Side-chain replacements in a minibinder against an archaeal SRPBCC domain protein

A helical tryptophan, met by several binder residues at once, was the landmark of the site on this target, an archaeal SRPBCC domain-containing protein. All structures and effects on binding described here were computed rather than measured, and may be mistaken.

Target sequence: MESLKFEVKVVAPLGEVYEAWLDTDTIKKWFSPEAHIDPRLEGAYELFFDPKDHDHMSTKGCTITQFKPKELLGFSWKGPDQYAELMNEPTPSTQVKVDFREENGETRLSLEHTGWGEGEQWAEAREWHRSAWEDVLAQLKSFMSGK

Starting binder: MIKEEIREVLKKQPMAYEYYKGAPNEKAADKVIDAQLDQFEAVKEKNGLSEEEIKELIRKAFKERLEKEER

Predicted structure:
């Protein structure tokens, strides 16, 4: 199934936008109330959307799979429980890639989410994530421009 | 006025609404609402609300958003 693709303009310097995806104190303001991130290739990239239950509503066990400071960040992904058999077991099967490019002192961000299988359940999972990424990227834009 | 305060706090955690919308039952939906509570301590104190009152306001905000999207 085709990837999810998004492109947004963020009114903030590239270095700040790039760090917003890696700095756990910053992530709490726009993406996830708790995160554990080791900013290196194969380092942890774990988002905890319910801080009281790390085994659900999380990307626990996900890692950074592509890493070029100020250019590229890729990480594996886990979906919500209703899609766990498709997306999460035996290992995370989808991948997020975020590309950063400077544009007149601002940032152009491209996000691609790949690895979607075929069938109705995969289509539902993909649509769930399409809607979620729209909200996440809208909040990133709002948060960074209000800095 | 209180509705706007609720929406502003919820914007900071954009994944919460998607988890709420996709919840398979009321217990799962309530778990999503419970996960938001720590972010509302200031709103709760400012407005003299109980924990149960703030949970109901969060639930109402999510339901209103869902109804708006289904139109």
């Amino acid at each position: 199934m085709e990837s999810l693709k998004f492109e947004v303009k963020v009114v903030a310097p590239l270095g700040e936008v790039y760090e917003a995806w890696l700095d756990t104190d910053t992530i709490k303001k726009w993406f996830s109330p708790e995160a554990h991130i080791d900013p290196r290739l194969e380092g942890a990239y774990e988002l905890f959307f319910d801080p009281k239950d790390h085994d659900h509503m999380s990307t626990k066990g996900c890692t950074i799979t592509q890493f070029k400071p100020k250019e590229l960040l890729g990480f594996s992904w886990k979906g919500p429980d209703q899609y766990a058999e498709l997306m999460n077991e035996p290992t995370p099967s989808t991948q997020v890639k975020v590309d950063f490019r400077e544009e007149n002192g601002e940032t152009r961000l491209s996000l691609e989410h790949t690895g979607w299988g075929e069938g109705e359940q995969w289509a539902e999972a993909r649509e769930w994530h399409r809607s979620a990424w729209e909200d996440v990227l809208a909040q990133l834009k709002s948060f960074m421009s209000g800095k | 006025m209180i509705k706007e305060e609720i929406r502003e706090v919820l914007k900071k955690q954009p994944m919460a609404y998607e988890y709420y919308k996709g919840a398979p039952n009321e217990k799962a939906a309530d778990k999503v609402i419970d996960a938001q509570l720590d972010q509302f301590e200031a709103v709760k104190e400012k407005n003299g609300l109980s924990e149960e009152e703030i949970k109901e306001l969060i639930r109402k905000a999510f339901k209103e958003r869902l109804e708006k999207e289904e139109r």

The 71-residue binder laid its second helix against the target's W128 and nearby hydrophobic residues, while its third helix faced the target loop bearing D50, K52 and D53. Each trial was made on the running best and compared with it, beginning with the starting design.

Trial 1. E18K was predicted to impair binding severely. In the binder's second helix, E18 had packed against the target's W128, S131 and A132 and hydrogen-bonded to S131, close to the like charge of D135. Lysine might have seemed a better partner for D135, but no reliable pose emerged, so charge pairing alone was a poor guide.

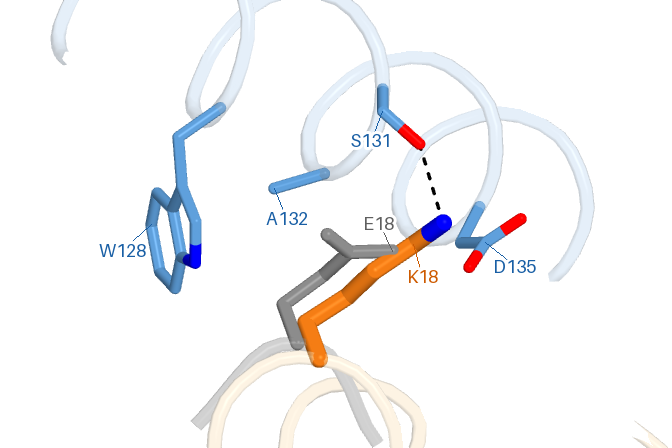
E18K beside the target's W128, S131, A132 and D135, with the old side chain gray, the new one orange and target residues blue. Each close-up shows one of several predicted models, with close polar atoms joined by dashes; the text goes by what most predictions agree on, which may be fewer bonds.

Trial 2. With K31F, the modelled interaction got much weaker. K31, on the third helix, had formed salt bridges with the target's D50 and D53. Phenylalanine only grazed them, and the lack of a positive charge beside this acidic loop probably explained the loss.

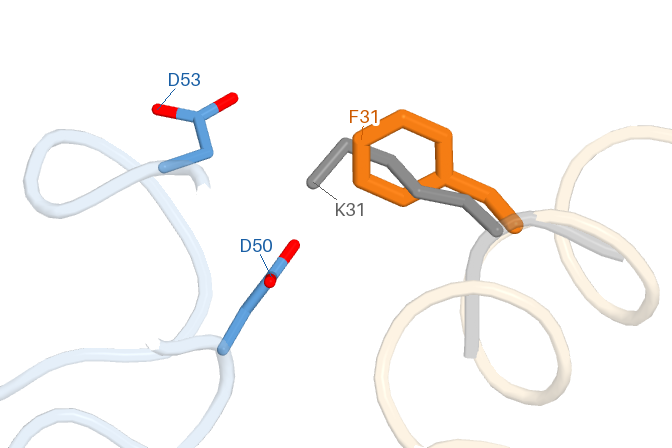
K31F with the target's D50 and D53.

Trial 3. The Y19Q variant was expected to be a weaker binder. The second-helix tyrosine had packed against the target's F49, M57, P80 and W128; glutamine kept F49 and W128 but lost the others. Despite some new contacts elsewhere, a broad ring apparently suited this hydrophobic surface better.

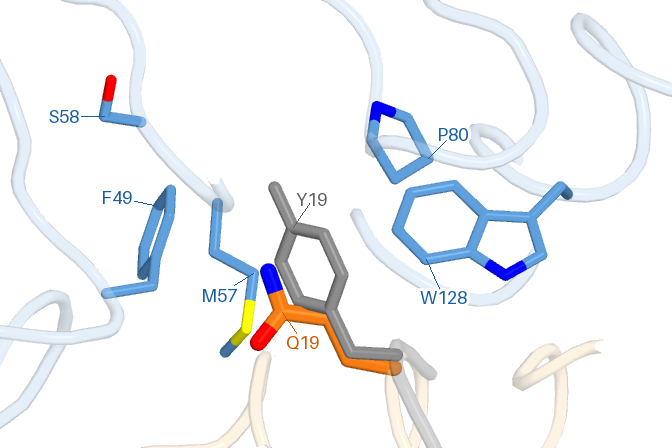
Y19Q among the target's F49, M57, P80 and W128.

Trial 4. P14R was computed to be highly unfavorable. Near the start of the second helix, P14 had nestled among the target's W30, F31, D135, V136 and Q139. The variant could not be placed with confidence, perhaps because arginine outgrew a niche suited to proline's compact ring.

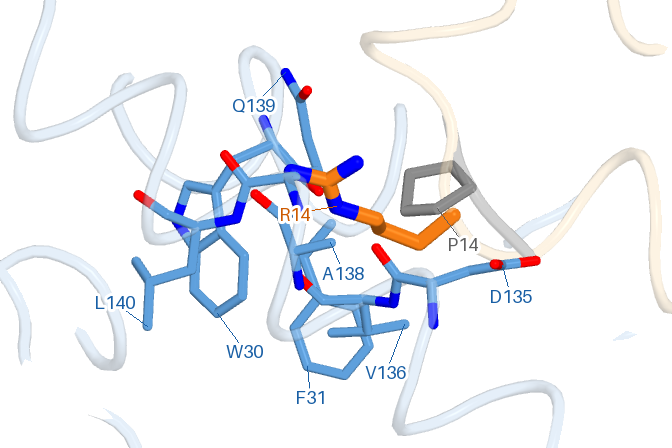
P14R, laid onto the earlier pose, near the target's W30, F31, D135, V136 and Q139.

Trial 5. Y17W left predicted binding essentially unchanged, and the starting design remained the running best. Both rings merely brushed the target's D135, suggesting that this second-helix position lay at the margin of the interface.

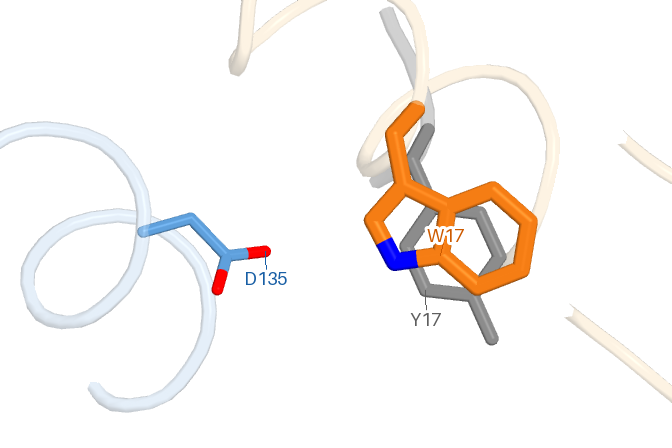
Y17W near the target's D135.

Trial 6. K11F and K31Q together reduced predicted binding. In the first helix, F11 packed against the target's Q139 and S142, where lysine had hardly reached Q139. Q31, however, held no lasting target contact. The lost salt bridges to D50 and D53 plausibly outweighed the new packing, though the replacements were not separated.

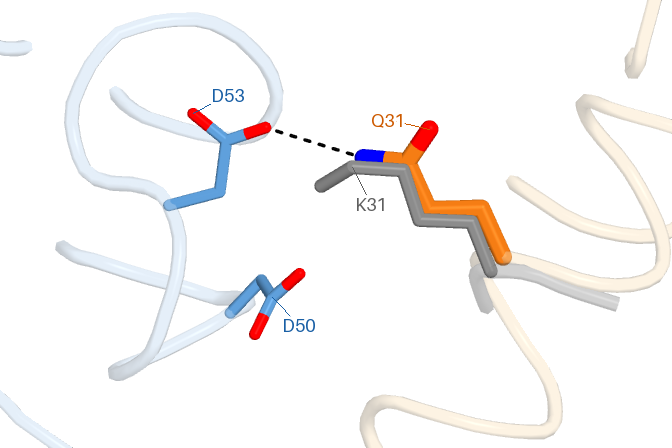
K31Q with the target's D50 and D53.

Trial 7. The modelled interaction became far weaker with P14L, and no dependable pose was found. Leucine was nonpolar, yet it did not stand in for proline against the target's W30, F31 and V136. Proline's small size or its constraint on the backbone may have mattered more than hydrophobicity.

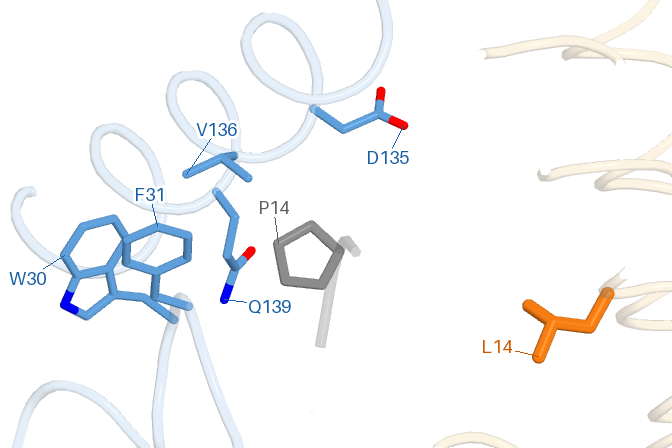
P14L, laid onto the earlier pose, near the target's W30, F31 and V136.

Trial 8. E18P with D34S was expected to give a stronger binder, and both were carried forward. P18 kept the backbone hydrogen bond to the target's W128 and the packing on W128 and A132, while giving up the S131 contacts and the negative charge near D135. In the third helix, S34 lost the backbone hydrogen bond that D34 had made with the target's K52. Relief of repulsion was a possible cause, but neither replacement could be credited alone.

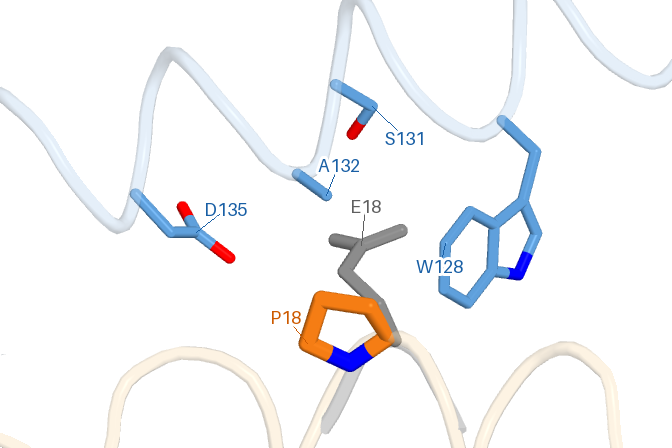
E18P beside the target's W128, S131, A132 and D135.

Trial 9. Q13L with P18L was predicted to impair binding greatly. Q13, in the loop before the second helix, had hydrogen-bonded to the target's backbone at K28 and S32; leucine could only pack on P33. L18 retained proline's contacts and added S131, while P14 lost its packing on the target's Q139. The missing hydrogen bonds were a likely cost, although the bulk of L18 may have contributed.

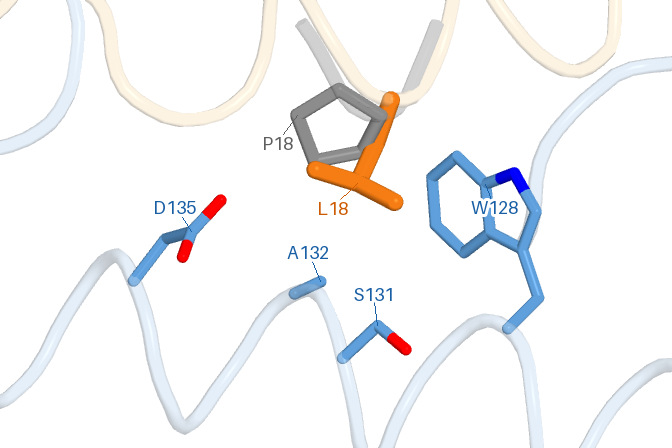
P18L beside the target's W128, S131, A132 and D135.

Trial 10. Predicted binding was sharply reduced by P18E with Y19E. E18 regained its hydrogen bond to the target's S131 but again lay near D135. E19 kept M57 and W128 while losing F49 and P80. Repulsion at one position and a charge on hydrophobic surface at the other could both have played a part.

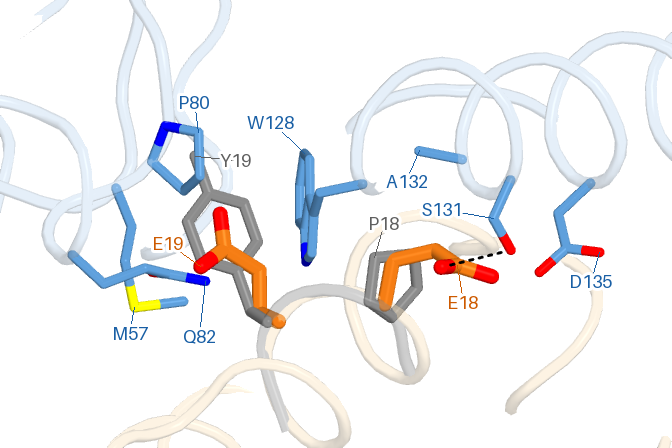
P18E and Y19E near the target's M57, P80, W128, S131 and D135.

Trial 11. P18N was computed to be about neutral and was not kept. Asparagine preserved the contacts with the target's W128 and A132 and added hydrogen bonds to S131 and D135. These brought no evident gain, possibly because they only replaced bonds to water.

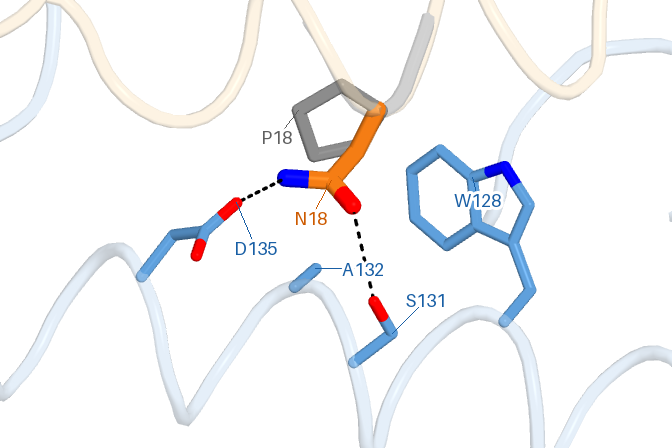
P18N beside the target's W128, S131, A132 and D135.

Trial 12. The variant carrying M15Q and Y19R was expected to be a much weaker binder. M15, in the second helix, had packed among the target's F31, F49, W128, A132 and V136, with Y19 covering the adjoining surface. No trustworthy pose remained, consistent with polar side chains being ill suited to this hydrophobic center.

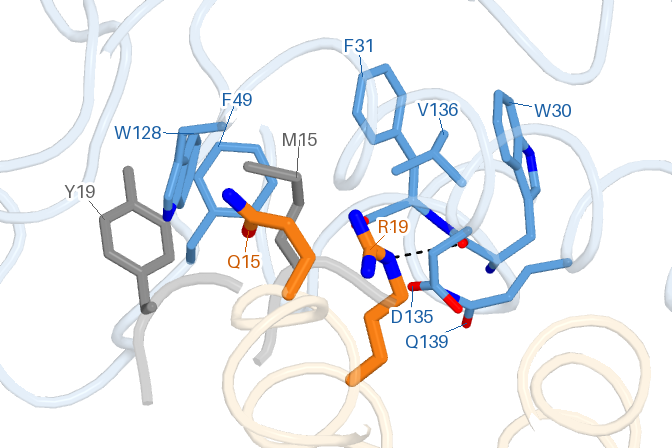
M15Q and Y19R with the target's F31, F49, W128 and V136.

Trial 13. Q13M with D38N was computed to be strongly unfavorable, and the binder's placement became uncertain. Methionine lacked the amide with which Q13 had bonded to the target's backbone at K28 and S32. Asparagine removed a third-helix charge that had only skimmed the target's K52. As in trial 9, losing the glutamine was a plausible but unisolated cause.

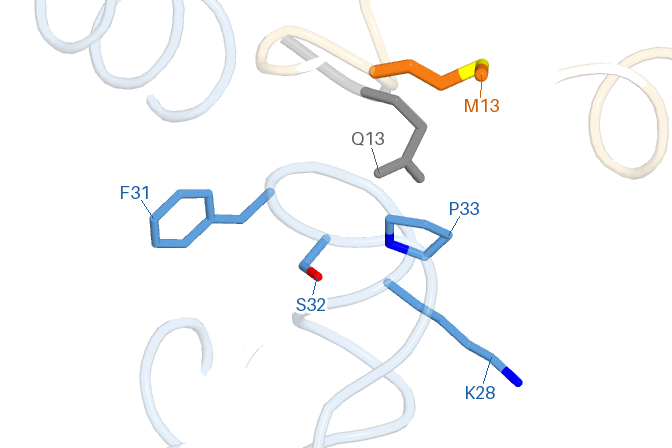
Q13M, laid onto the earlier pose, near the target's K28, S32 and P33.

Trial 14. With K31R and A35I, the modelled interaction weakened greatly. R31 kept a salt bridge to the target's D50 and packed on K52, but lost D53. A35 had rested on D50, whereas isoleucine made only glancing contact with F49 and P51. The larger pair may have fitted poorly between the third helix and this loop, even with the charge preserved.

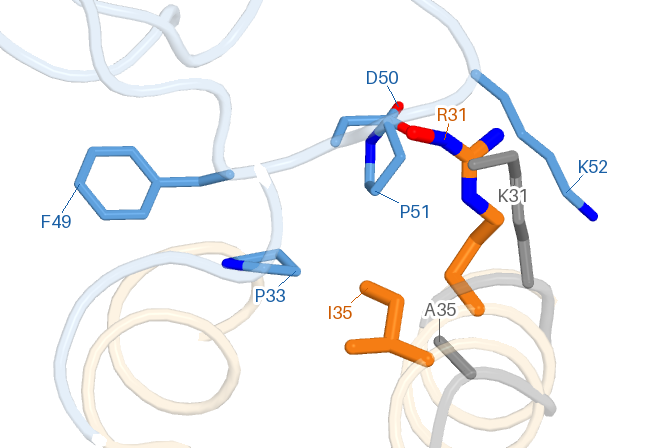
K31R and A35I near the target's F49, D50, P51 and K52, with the old binder laid onto the new pose.

Trial 15. M15Y and A35P were jointly predicted to impair binding heavily, and left no credible pose. Tyrosine may have been too bulky and rigid for the space M15 had filled among the target's F31, F49 and W128. Proline could also have distorted the third helix where A35 had met D50.

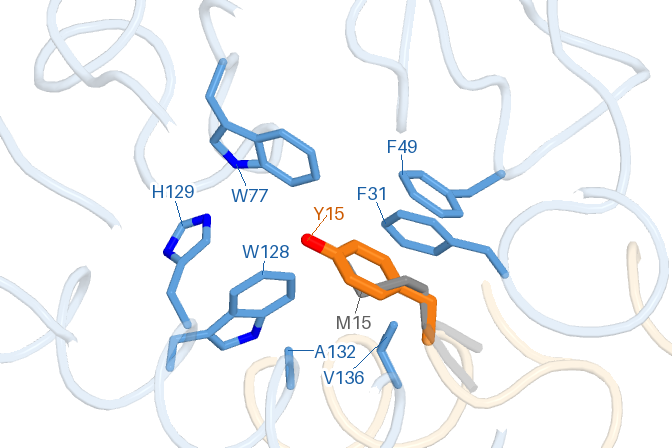
M15Y among the target's F31, F49, W128, A132 and V136.

Trial 16. Predicted binding fell steeply with P14R and K31H, and the pose was again unreliable. Histidine, shorter and mostly uncharged, was unlikely to reproduce lysine's salt bridges to the target's D50 and D53. P14R alone had been similarly damaging in trial 4, however, so the share due to K31H was unknown.

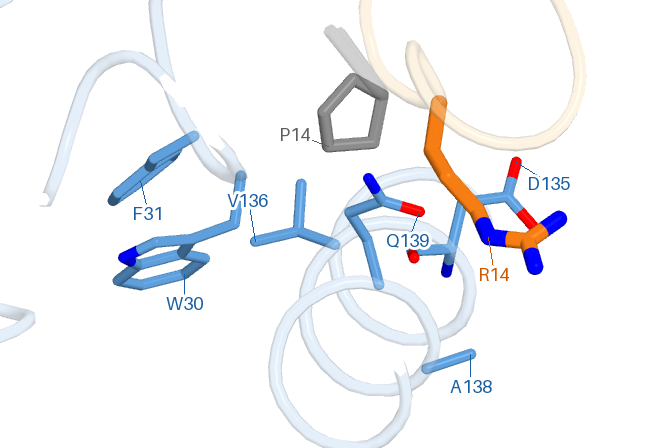
P14R near the target's W30, F31, D135, V136 and Q139.

Trial 17. P18S was predicted to improve binding and joined D34S in the running best. Serine made the same backbone hydrogen bond to the target's W128 and the same packing on W128 and A132, so the contacts did not explain the gain. It may have eased the strain of a proline within the helix while remaining small and uncharged.

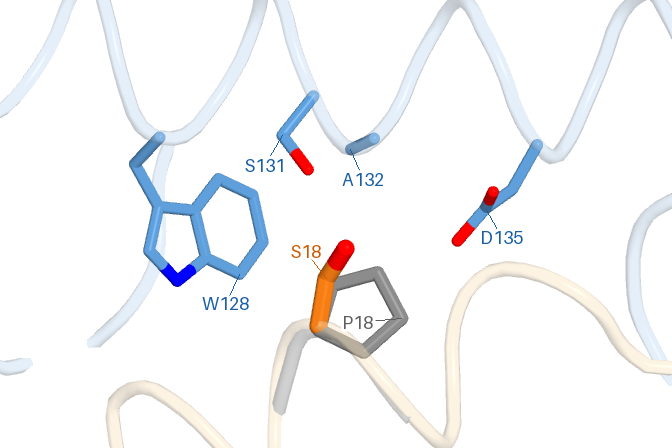
P18S beside the target's W128, S131, A132 and D135.

Trial 18. The P14K variant was expected to be a far weaker binder. Although the target's D135 offered an opposite charge nearby, no convincing pose was obtained. Like arginine and leucine, lysine probably lacked the compact shape that had let proline sit against W30, F31 and V136.

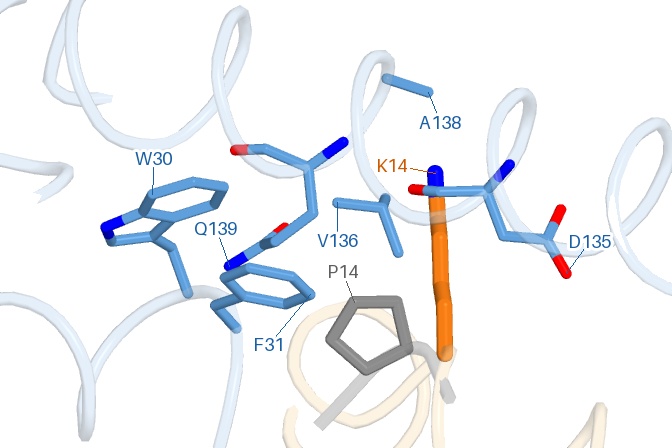
P14K, laid onto the earlier pose, near the target's W30, F31, D135 and V136.

Trial 19. P14K combined with Y17T was computed to be very unfavorable, again without a settled pose. Y17 had scarcely met the target's D135, and shrinking it did not compensate for replacing the proline. P14K was probably enough to account for the result, as in trial 18.

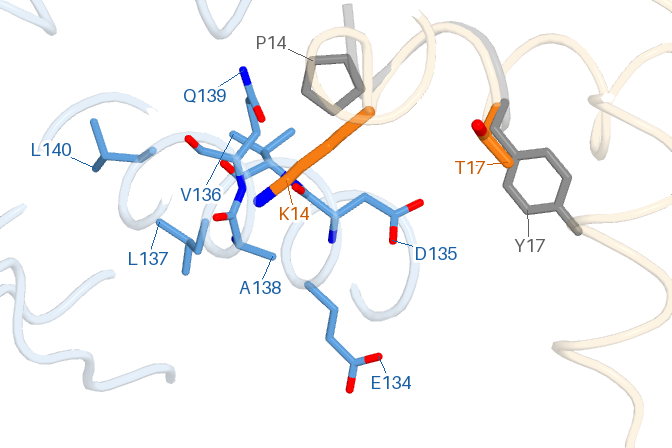
P14K and Y17T, laid onto the earlier pose, near the target's D135, V136 and Q139.

The best design overall came from trial 17. It differed from the start by E18S and D34S, had a confidently modelled interface, and was expected to be a stronger binder.

Final binder: MIKEEIREVLKKQPMAYSYYKGAPNEKAADKVISAQLDQFEAVKEKNGLSEEEIKELIRKAFKERLEKEER

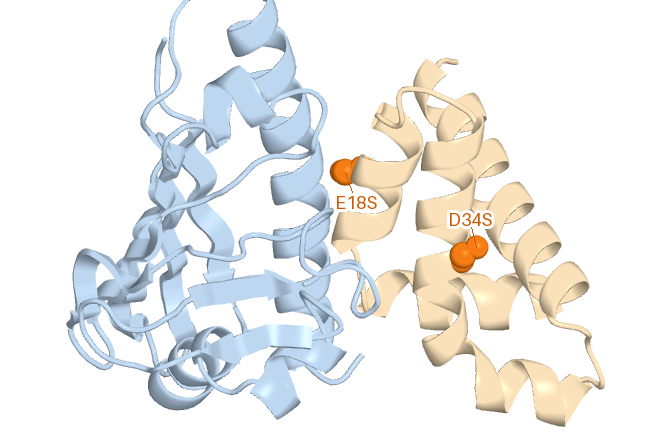
The final complex, with the target pale blue, the binder pale orange and the side chains that differ from the start as orange spheres.

For this target, the predictions favored a hydrophobic center on the binder's second helix: compact P14 against the target's W30, F31 and V136, flexible M15 among F31, F49 and W128, and aromatic Y19 across F49, M57, P80 and W128. They favored a small, uncharged residue at binder position 18, with serine the best tried. Around this center, they supported Q13 for hydrogen bonds to the target's backbone, K31 for the acidic D50 and D53, and a small A35. The evidence for Q13, M15 and A35 came only from paired replacements. The final model also held salt bridges from the binder's D38 and R65 to the target's K52 and D135, respectively, neither tested alone.

The predictions argued against larger side chains at binder position 14, a charge at 18, polar replacements at 15 or 19, and loss of the lysine at 31. Additional hydrogen bonds at position 18 or a larger ring at 17 offered no predicted advantage.